Mutating a minibinder against an SMI1/KNR4 family protein

The target, an SMI1/KNR4 family protein from Actinomycetes: MYINNNSILGGPVMVADVAEVLESFREFEEPRDGLGDNPFKLGCSLSAPASVAEVDACWTGGVPDELRLLWSTSRNSRLFEDVDYGQWGLVLLSPEDAVTRTAEFRSARPDDAAPGDIVIGEFLGDLELLVVAEDGTGVLVVLPLDVRGDWYRAAPTLAAFLLRYRESLGDKYWESGVSPA

The starting binder, a 68-residue minibinder: DKREALKELLREFKEEGSEEFYEAFEDYKEELGDELTDEDSREFIRAFLHHYRQSAKAFLKELLAMLR

Predicted complex (target, then binder):
């Protein structure tokens, strides 16, 4: 059986892209019953897009296609953010903040960080990071006391991560039965 | 090794935090008695988790400093 990224008939496809999935977060409304066992009041917000010029100025060597889609959709985003205290959720970083955090990550973790790893997000309320891996492993969740081999592989692509994170309503789904990378 | 020892300290910190939560929440329930609502309980949990996660993050930063 063949599955492709686009519908043969021109309608929605089985595989969403980063822009489509990220835009869907704009319409999040917290369920009346809460979000599983998460006690925080959660919300999502996206900013205006980053310009092509901003992304290119920050990332002179170029960026993966998914990161260009990420930033052309929203310069920075806050997904399932605890609106009262900021103790839960994911901040998807702007192009400039991603440069800064990637540099800090490489400096702090020289034995674990690979040269092509890009820090694209920070989890609120802890020191965990969302990283797009250089080696094609996909999207990693970096634990500060764990070596690279013990980090979670949350998804094979950023689009898949965002889709599953949305479906999980901001739970850290990679912790449930997912072995560290 | 040192990394594994620090991870154990963090695990113990989280375990103690769970015990502290249980005690604090029981005291809160006794304080409010029959006036306790579901909304009150959620508010308490949110406030407690806020302070706990701030403390856990601070402790983790101390552990990371010790690792280097």
């Amino acid at each position: 059986m063949y599955i492709n990224n686009n519908s043969i008939l021109g309608g929605p496809v089985m595989v969403a892209d980063v822009a489509e999935v990220l835009e869907s977060f704009r319409e999040f409304e917290e369920p009346r019953d809460g979000l599983g066992d998460n006690p925080f009041k959660l919300g999502c917000s996206l900013s205006a897009p980053a310009s092509v010029a901003e992304v290119d100025a920050c990332w002179t060597g170029g960026v993966p296609d998914e990161l260009r889609l990420l930033w052309s959709t929203s310069r920075n985003s806050r997904l399932f953010e605890d609106v009262d205290y900021g103790q839960w959720g994911l901040v998807l970083l702007s192009p400039e903040d991603a440069v800064t955090r990637t540099a800090e990550f490489r400096s702090a973790r020289p034995d674990d960080a690979a040269p092509g790893d890009i820090v694209i997000g920070e989890f609120l309320g802890d020191l965990e990071l969302l990283v797009v891996a250089e080696d094609g492993t996909g999207v990693l969740v970096v634990l500060p006391l764990d070596v690279r081999g013990d980090w979670y592989r949350a998804a094979p692509t950023l689009a898949a991560f965002l889709l599953r994170y949305r479906e999980s309503l901001g739970d850290k789904y990679w912790e449930s039965g997912v072995s560290p990378a | 090794d040192k990394r594994e020892a620090l991870k154990e300290l963090l695990r113990e910190f989280k375990e103690e935090g769970s015990e502290e939560f249980y005690e604090a929440f029981e005291d809160y329930k006794e304080e409010l008695g029959d006036e306790l609502t579901d909304e009150d309980s959620r508010e308490f949990i949110r406030a407690f988790l806020h302070h706990y996660r701030q403390s856990a993050k601070a402790f983790l930063k101390e552990l990371l400093a010790m690792l280097r």

The site consisted mostly of target loops. The binder's first helix lay against target residues Leu145 to Val147, while its second ran from Pro39 and Phe40, past Tyr85 and Gln87, to Gly125, Asp126, Leu127, Pro144 and Leu145. All structures and binding changes here were computed, and none was measured.

The first candidate combined Arg3→Ile and Arg53→Phe. Binder Arg3 hydrogen-bonded to the target's Leu145 backbone and touched Val147, though it sat near the like charge of Arg109. Binder Arg53 lay against Phe40, Trp88 and Gly125, hydrogen-bonded to the Gln87 backbone and formed a salt bridge with Asp126. The target was predicted to find this a far looser partner than the starting design. No reliable pose emerged, perhaps because neither hydrophobic replacement could supply those polar bonds.

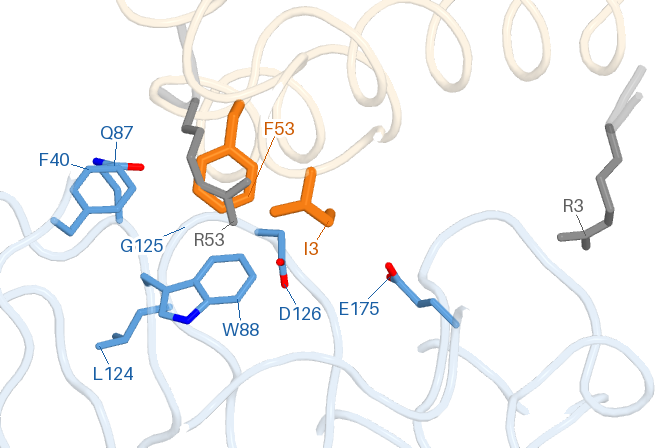
Arg53→Phe and Arg3→Ile with target Phe40, Gln87, Trp88 and Asp126; old side chains are gray, new ones orange and target residues blue. These views use one predicted model apiece and draw its polar contacts as dashes; the description keeps to bonds found in a majority of the models.

Next came Leu6→Arg and Arg46→Asp. Binder Leu6 only grazed target Leu145, while Arg46 hydrogen-bonded to the Pro39 backbone and contacted Phe40 and the similarly charged Lys41. The variant lost a great deal of predicted affinity, and its placement was uncertain. Aspartate might have suited Lys41 in charge, but it is short and cannot donate arginine's hydrogen bond.

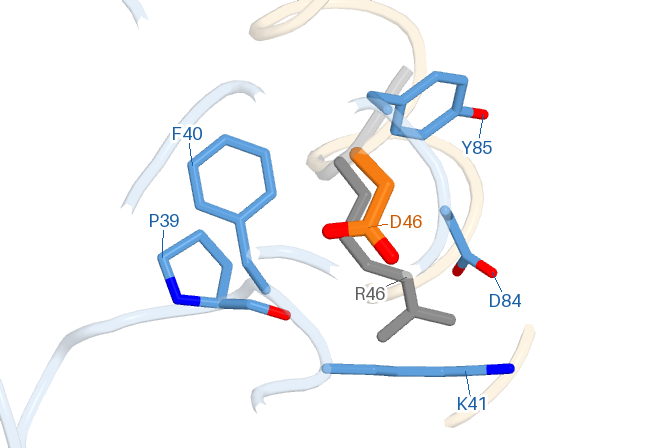
Arg46→Asp, overlaid on the earlier pose, with target Pro39, Phe40 and Lys41.

Lys57→Val and Leu63→Ile altered a lysine resting against target Asp126 and Leu127 and a leucine at the fringe of Leu145. So mutated, the binder was expected to bind far less strongly. Its pose was unresolved, although both replacements are β-branched and may have suited the helix poorly.

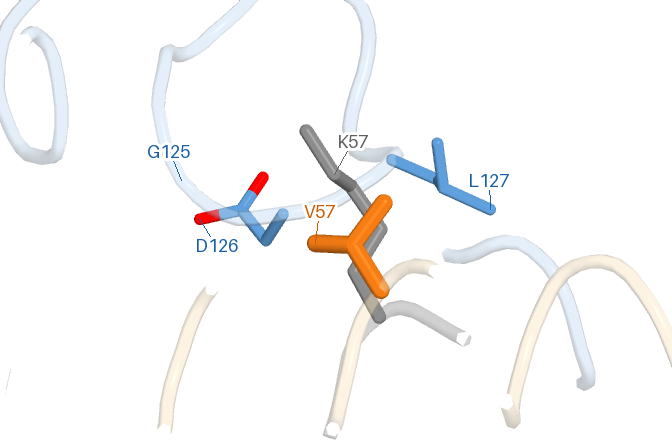
Lys57→Val with target Gly125, Asp126 and Leu127.

Another candidate paired Leu10→Phe with Arg42→Leu. Binder Leu10 touched target Leu145, and Arg42 had no persistent contact. The target was predicted to find this a tighter partner, and it became the working design. Phe10 kept the Leu145 contact and Leu42 reached Pro39. Elsewhere, binder Leu63 settled against Leu145, while Arg46 stopped resting on Lys41 and gained a salt bridge to Asp33. Fuller burial of both hydrophobic patches was a plausible cause, though neither mutation was tried alone.

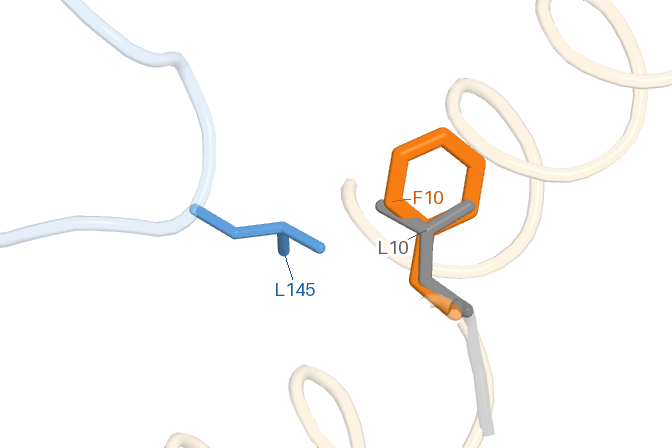
Leu10→Phe with target Leu145.

Arg3→Gly and Gln54→Phe removed the arginine bonded to the target's Leu145 backbone and a glutamine that brushed Gln87. Against the new working design, computed affinity fell sharply. No dependable pose was found; glycine would forfeit the side-chain bond and could also loosen the helix.

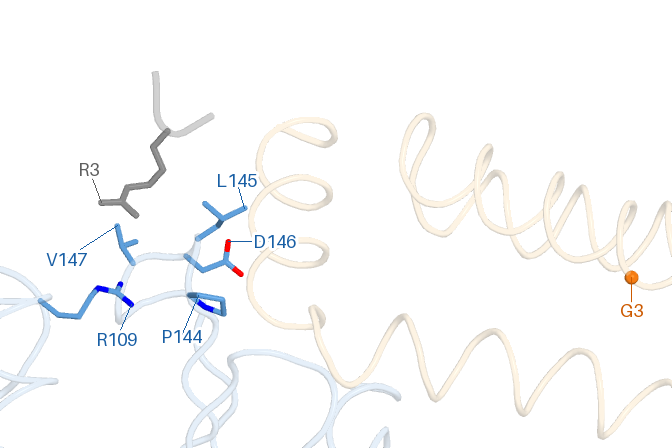
Arg3→Gly, overlaid on the earlier pose, with target Arg109, Leu145 and Val147.

Lys7→Arg and Phe10→Asn changed two binder residues touching target Leu145, with Lys7 also salt-bridged to Asp146. This candidate was predicted to bind far less strongly. Both new residues still touched Leu145, and Arg7 reached Asp150 as well as Asp146, but the Arg46–Asp33 bridge and the Leu63 contact disappeared. Probably the small, polar asparagine covered Leu145 less well than leucine or phenylalanine, and the extra salt bridge could not compensate.

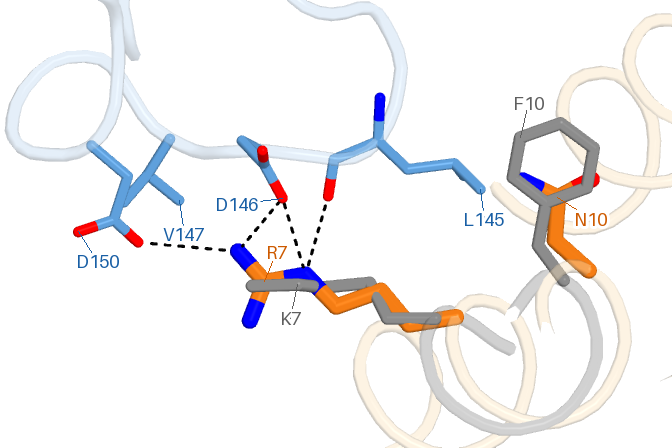
Lys7→Arg and Phe10→Asn with target Leu145, Asp146 and Asp150.

With Arg3→Lys and Ile45→Tyr, the affected contacts were Arg3's with target Leu145 and Val147, and Ile45's with Pro39. The modelled result was a much looser partner, with no trustworthy pose. Lysine preserved the charge, so either arginine's shape mattered or tyrosine was too bulky beside Pro39, or both.

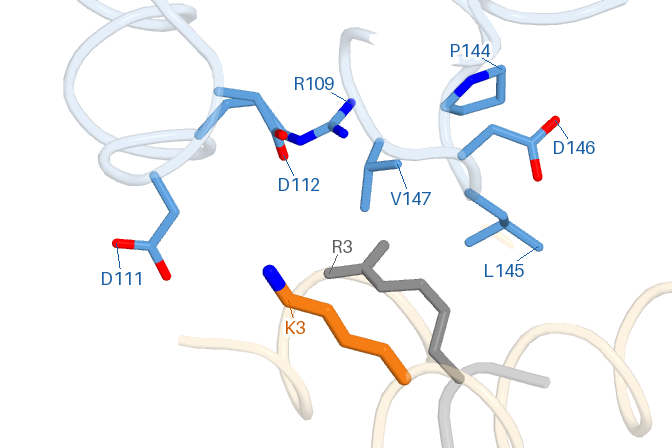
Arg3→Lys with target Arg109, Leu145 and Val147.

Arg46→Met came with Leu64→Ile. Binder Arg46 now bonded to target Asp33 and the Pro39 backbone, and Leu64 covered Pro144 and Leu145. The variant suffered a large predicted loss of affinity and could not be placed with confidence. Methionine, like aspartate earlier, could make neither of arginine's bonds, although the reshaped side chain at 64 may have contributed.

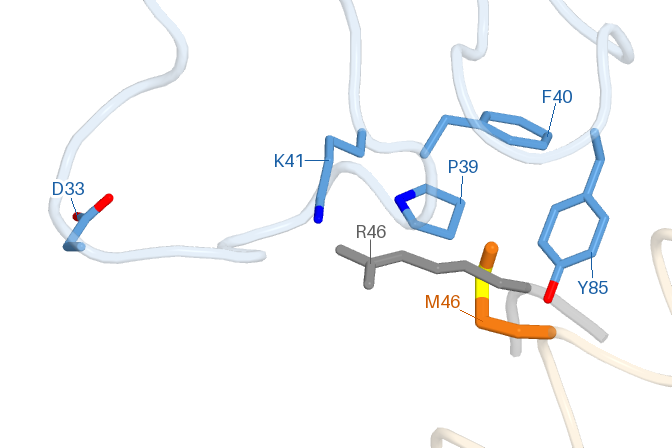
Arg46→Met with target Asp33, Pro39 and Phe40.

Arg3→Val and Leu63→Tyr replaced the arginine bonded to target Leu145's backbone and a leucine now nestled against that same residue. Binding was expected to be far weaker. Without a credible pose, a missing hydrogen bond and crowding by tyrosine remained only possibilities.

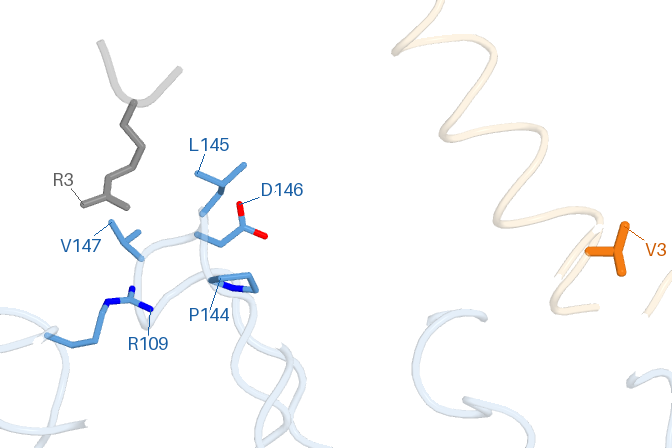
Arg3→Val, overlaid on the earlier pose, with target Arg109, Leu145 and Val147.

Arg53→Lys was then combined with Ser55→Ala. Besides its bonds to target Gln87 and Asp126 and its contacts around Phe40 and Trp88, Arg53 sat near positively charged Lys172; Ser55 made no lasting contact. The target was predicted to find this a tighter partner, and both mutations entered the working design. Lys53 retained only a contact with Gln87, but binder Lys57 gained a hydrogen bond to Gln87 and touched Gly125. Ala55 stayed off the interface. The slimmer lysine may have made room for Lys57 and eased repulsion from Lys172, or alanine may have steadied the helix.

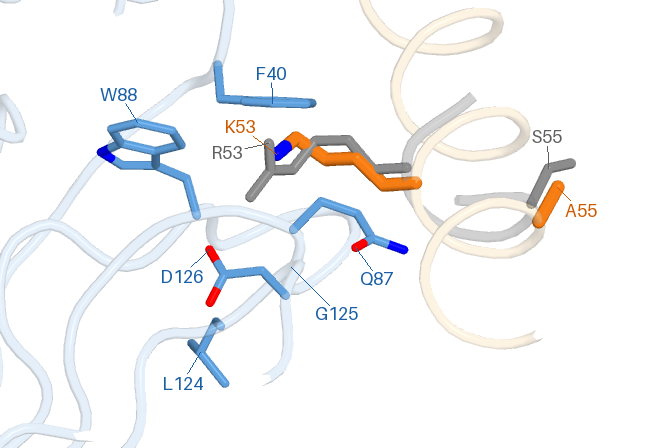
Arg53→Lys and Ser55→Ala with target Phe40, Gln87, Trp88 and Asp126.

Lys53→Tyr and Leu63→Phe put aromatic rings in place of side chains touching target Gln87 and Leu145, respectively. Relative to the updated working design, the variant lost much of its predicted affinity. Its pose was unreliable, as with the earlier aromatics at either position, suggesting limited room for rings.

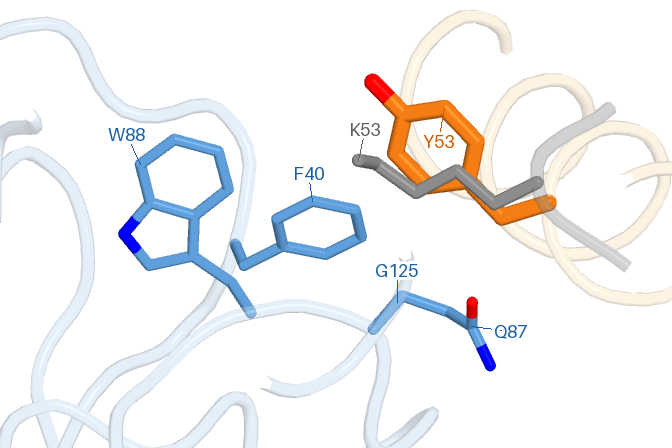
Lys53→Tyr with target Phe40, Gln87 and Trp88.

Arg3→Val returned alongside Lys53→Asn, changing the binder's contacts with the target's Leu145 backbone and with Gln87. The computation had it binding far less strongly, with no settled pose. Losing Arg3 could have been enough, so this said little about asparagine itself.

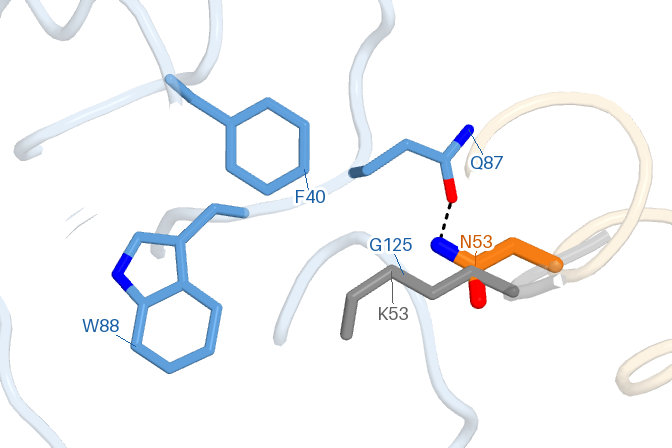
Lys53→Asn with target Phe40, Gln87 and Trp88.

His50→Gln was paired with Met66→Glu. Binder His50 leaned on target Tyr85 and hydrogen-bonded to Gln87, whereas Met66 had no regular contact. The target was predicted to find this a far looser partner, and the pose was indeterminate. Glutamine can hydrogen-bond but lacks a ring to set against Tyr85; an effect of Glu66 on the fold was also possible.

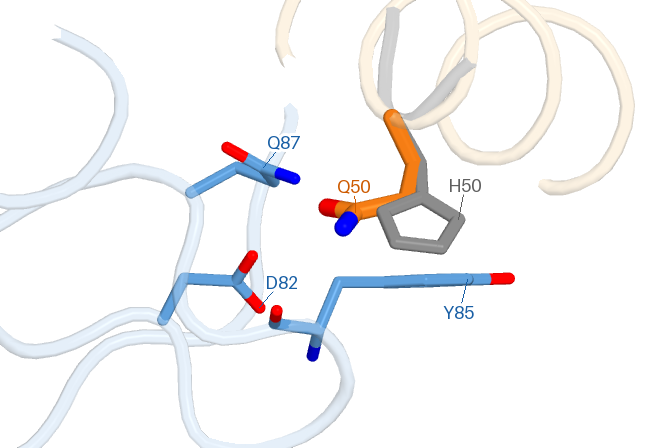
His50→Gln, overlaid on the earlier pose, with target Tyr85 and Gln87.

In the Ala47→Phe and Lys57→Gln candidate, the old alanine had skimmed target Tyr85, and the lysine had bonded to Gln87 while touching Gly125 and Asp126. The variant roughly kept its predicted affinity and was not carried forward. Phe47 found no stable contact, while Gln57 preserved the lysine's contacts and added a hydrogen bond to the Gly125 backbone. Polar reach seemed more important there than charge.

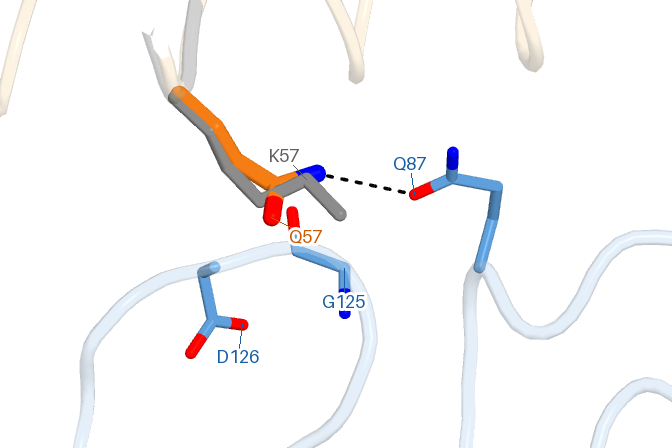
Lys57→Gln with target Gln87, Gly125 and Asp126.

Leu6→Ile and Lys53→Leu altered a marginal contact with target Leu145 and the contact with Gln87. This binder was expected to bind less strongly. Both contacts persisted, but the Arg46–Asp33 salt bridge was lost. That may explain the decline, though the contacts did not show how either mutation caused it.

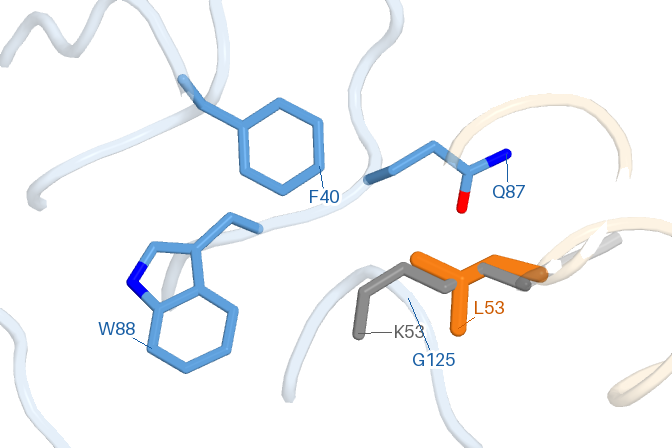
Lys53→Leu with target Phe40, Gln87 and Trp88.

The best design therefore carried Leu10→Phe, Arg42→Leu, Arg53→Lys and Ser55→Ala. It was predicted to bind far better than the start, with a confidently modelled interface.

Its sequence: DKREALKELFREFKEEGSEEFYEAFEDYKEELGDELTDEDSLEFIRAFLHHYKQAAKAFLKELLAMLR

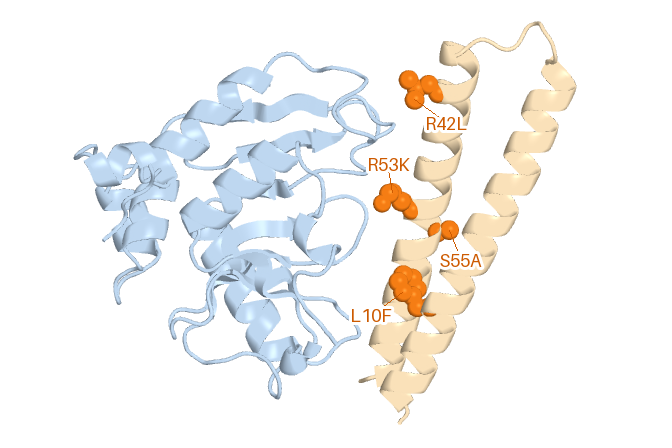
The final complex, with the target pale blue, the binder pale orange and side chains that differ from the start as orange spheres.

Overall, the predictions favored hydrophobic cover for two target patches: binder Phe10, Leu60, Leu63 and Leu64 around Leu145, and Leu42, Ile45 and Leu49 against Pro39. They favored keeping the binder's polar anchors, with Arg3 at the Leu145 backbone, Lys7 at Asp146, Arg46 at Asp33 and the Pro39 backbone, and His50 at Tyr85 and Gln87. Beside Gln87, lysine fared best at binder position 53, and a long polar side chain, lysine or glutamine, suited 57. Candidates fared poorly when they replaced Arg3 or Arg46, put asparagine at 10, placed aromatics at 53 or 63, or introduced β-branched residues at 57, 63 or 64. Since mutations always came in pairs, each single-position preference remains an inference.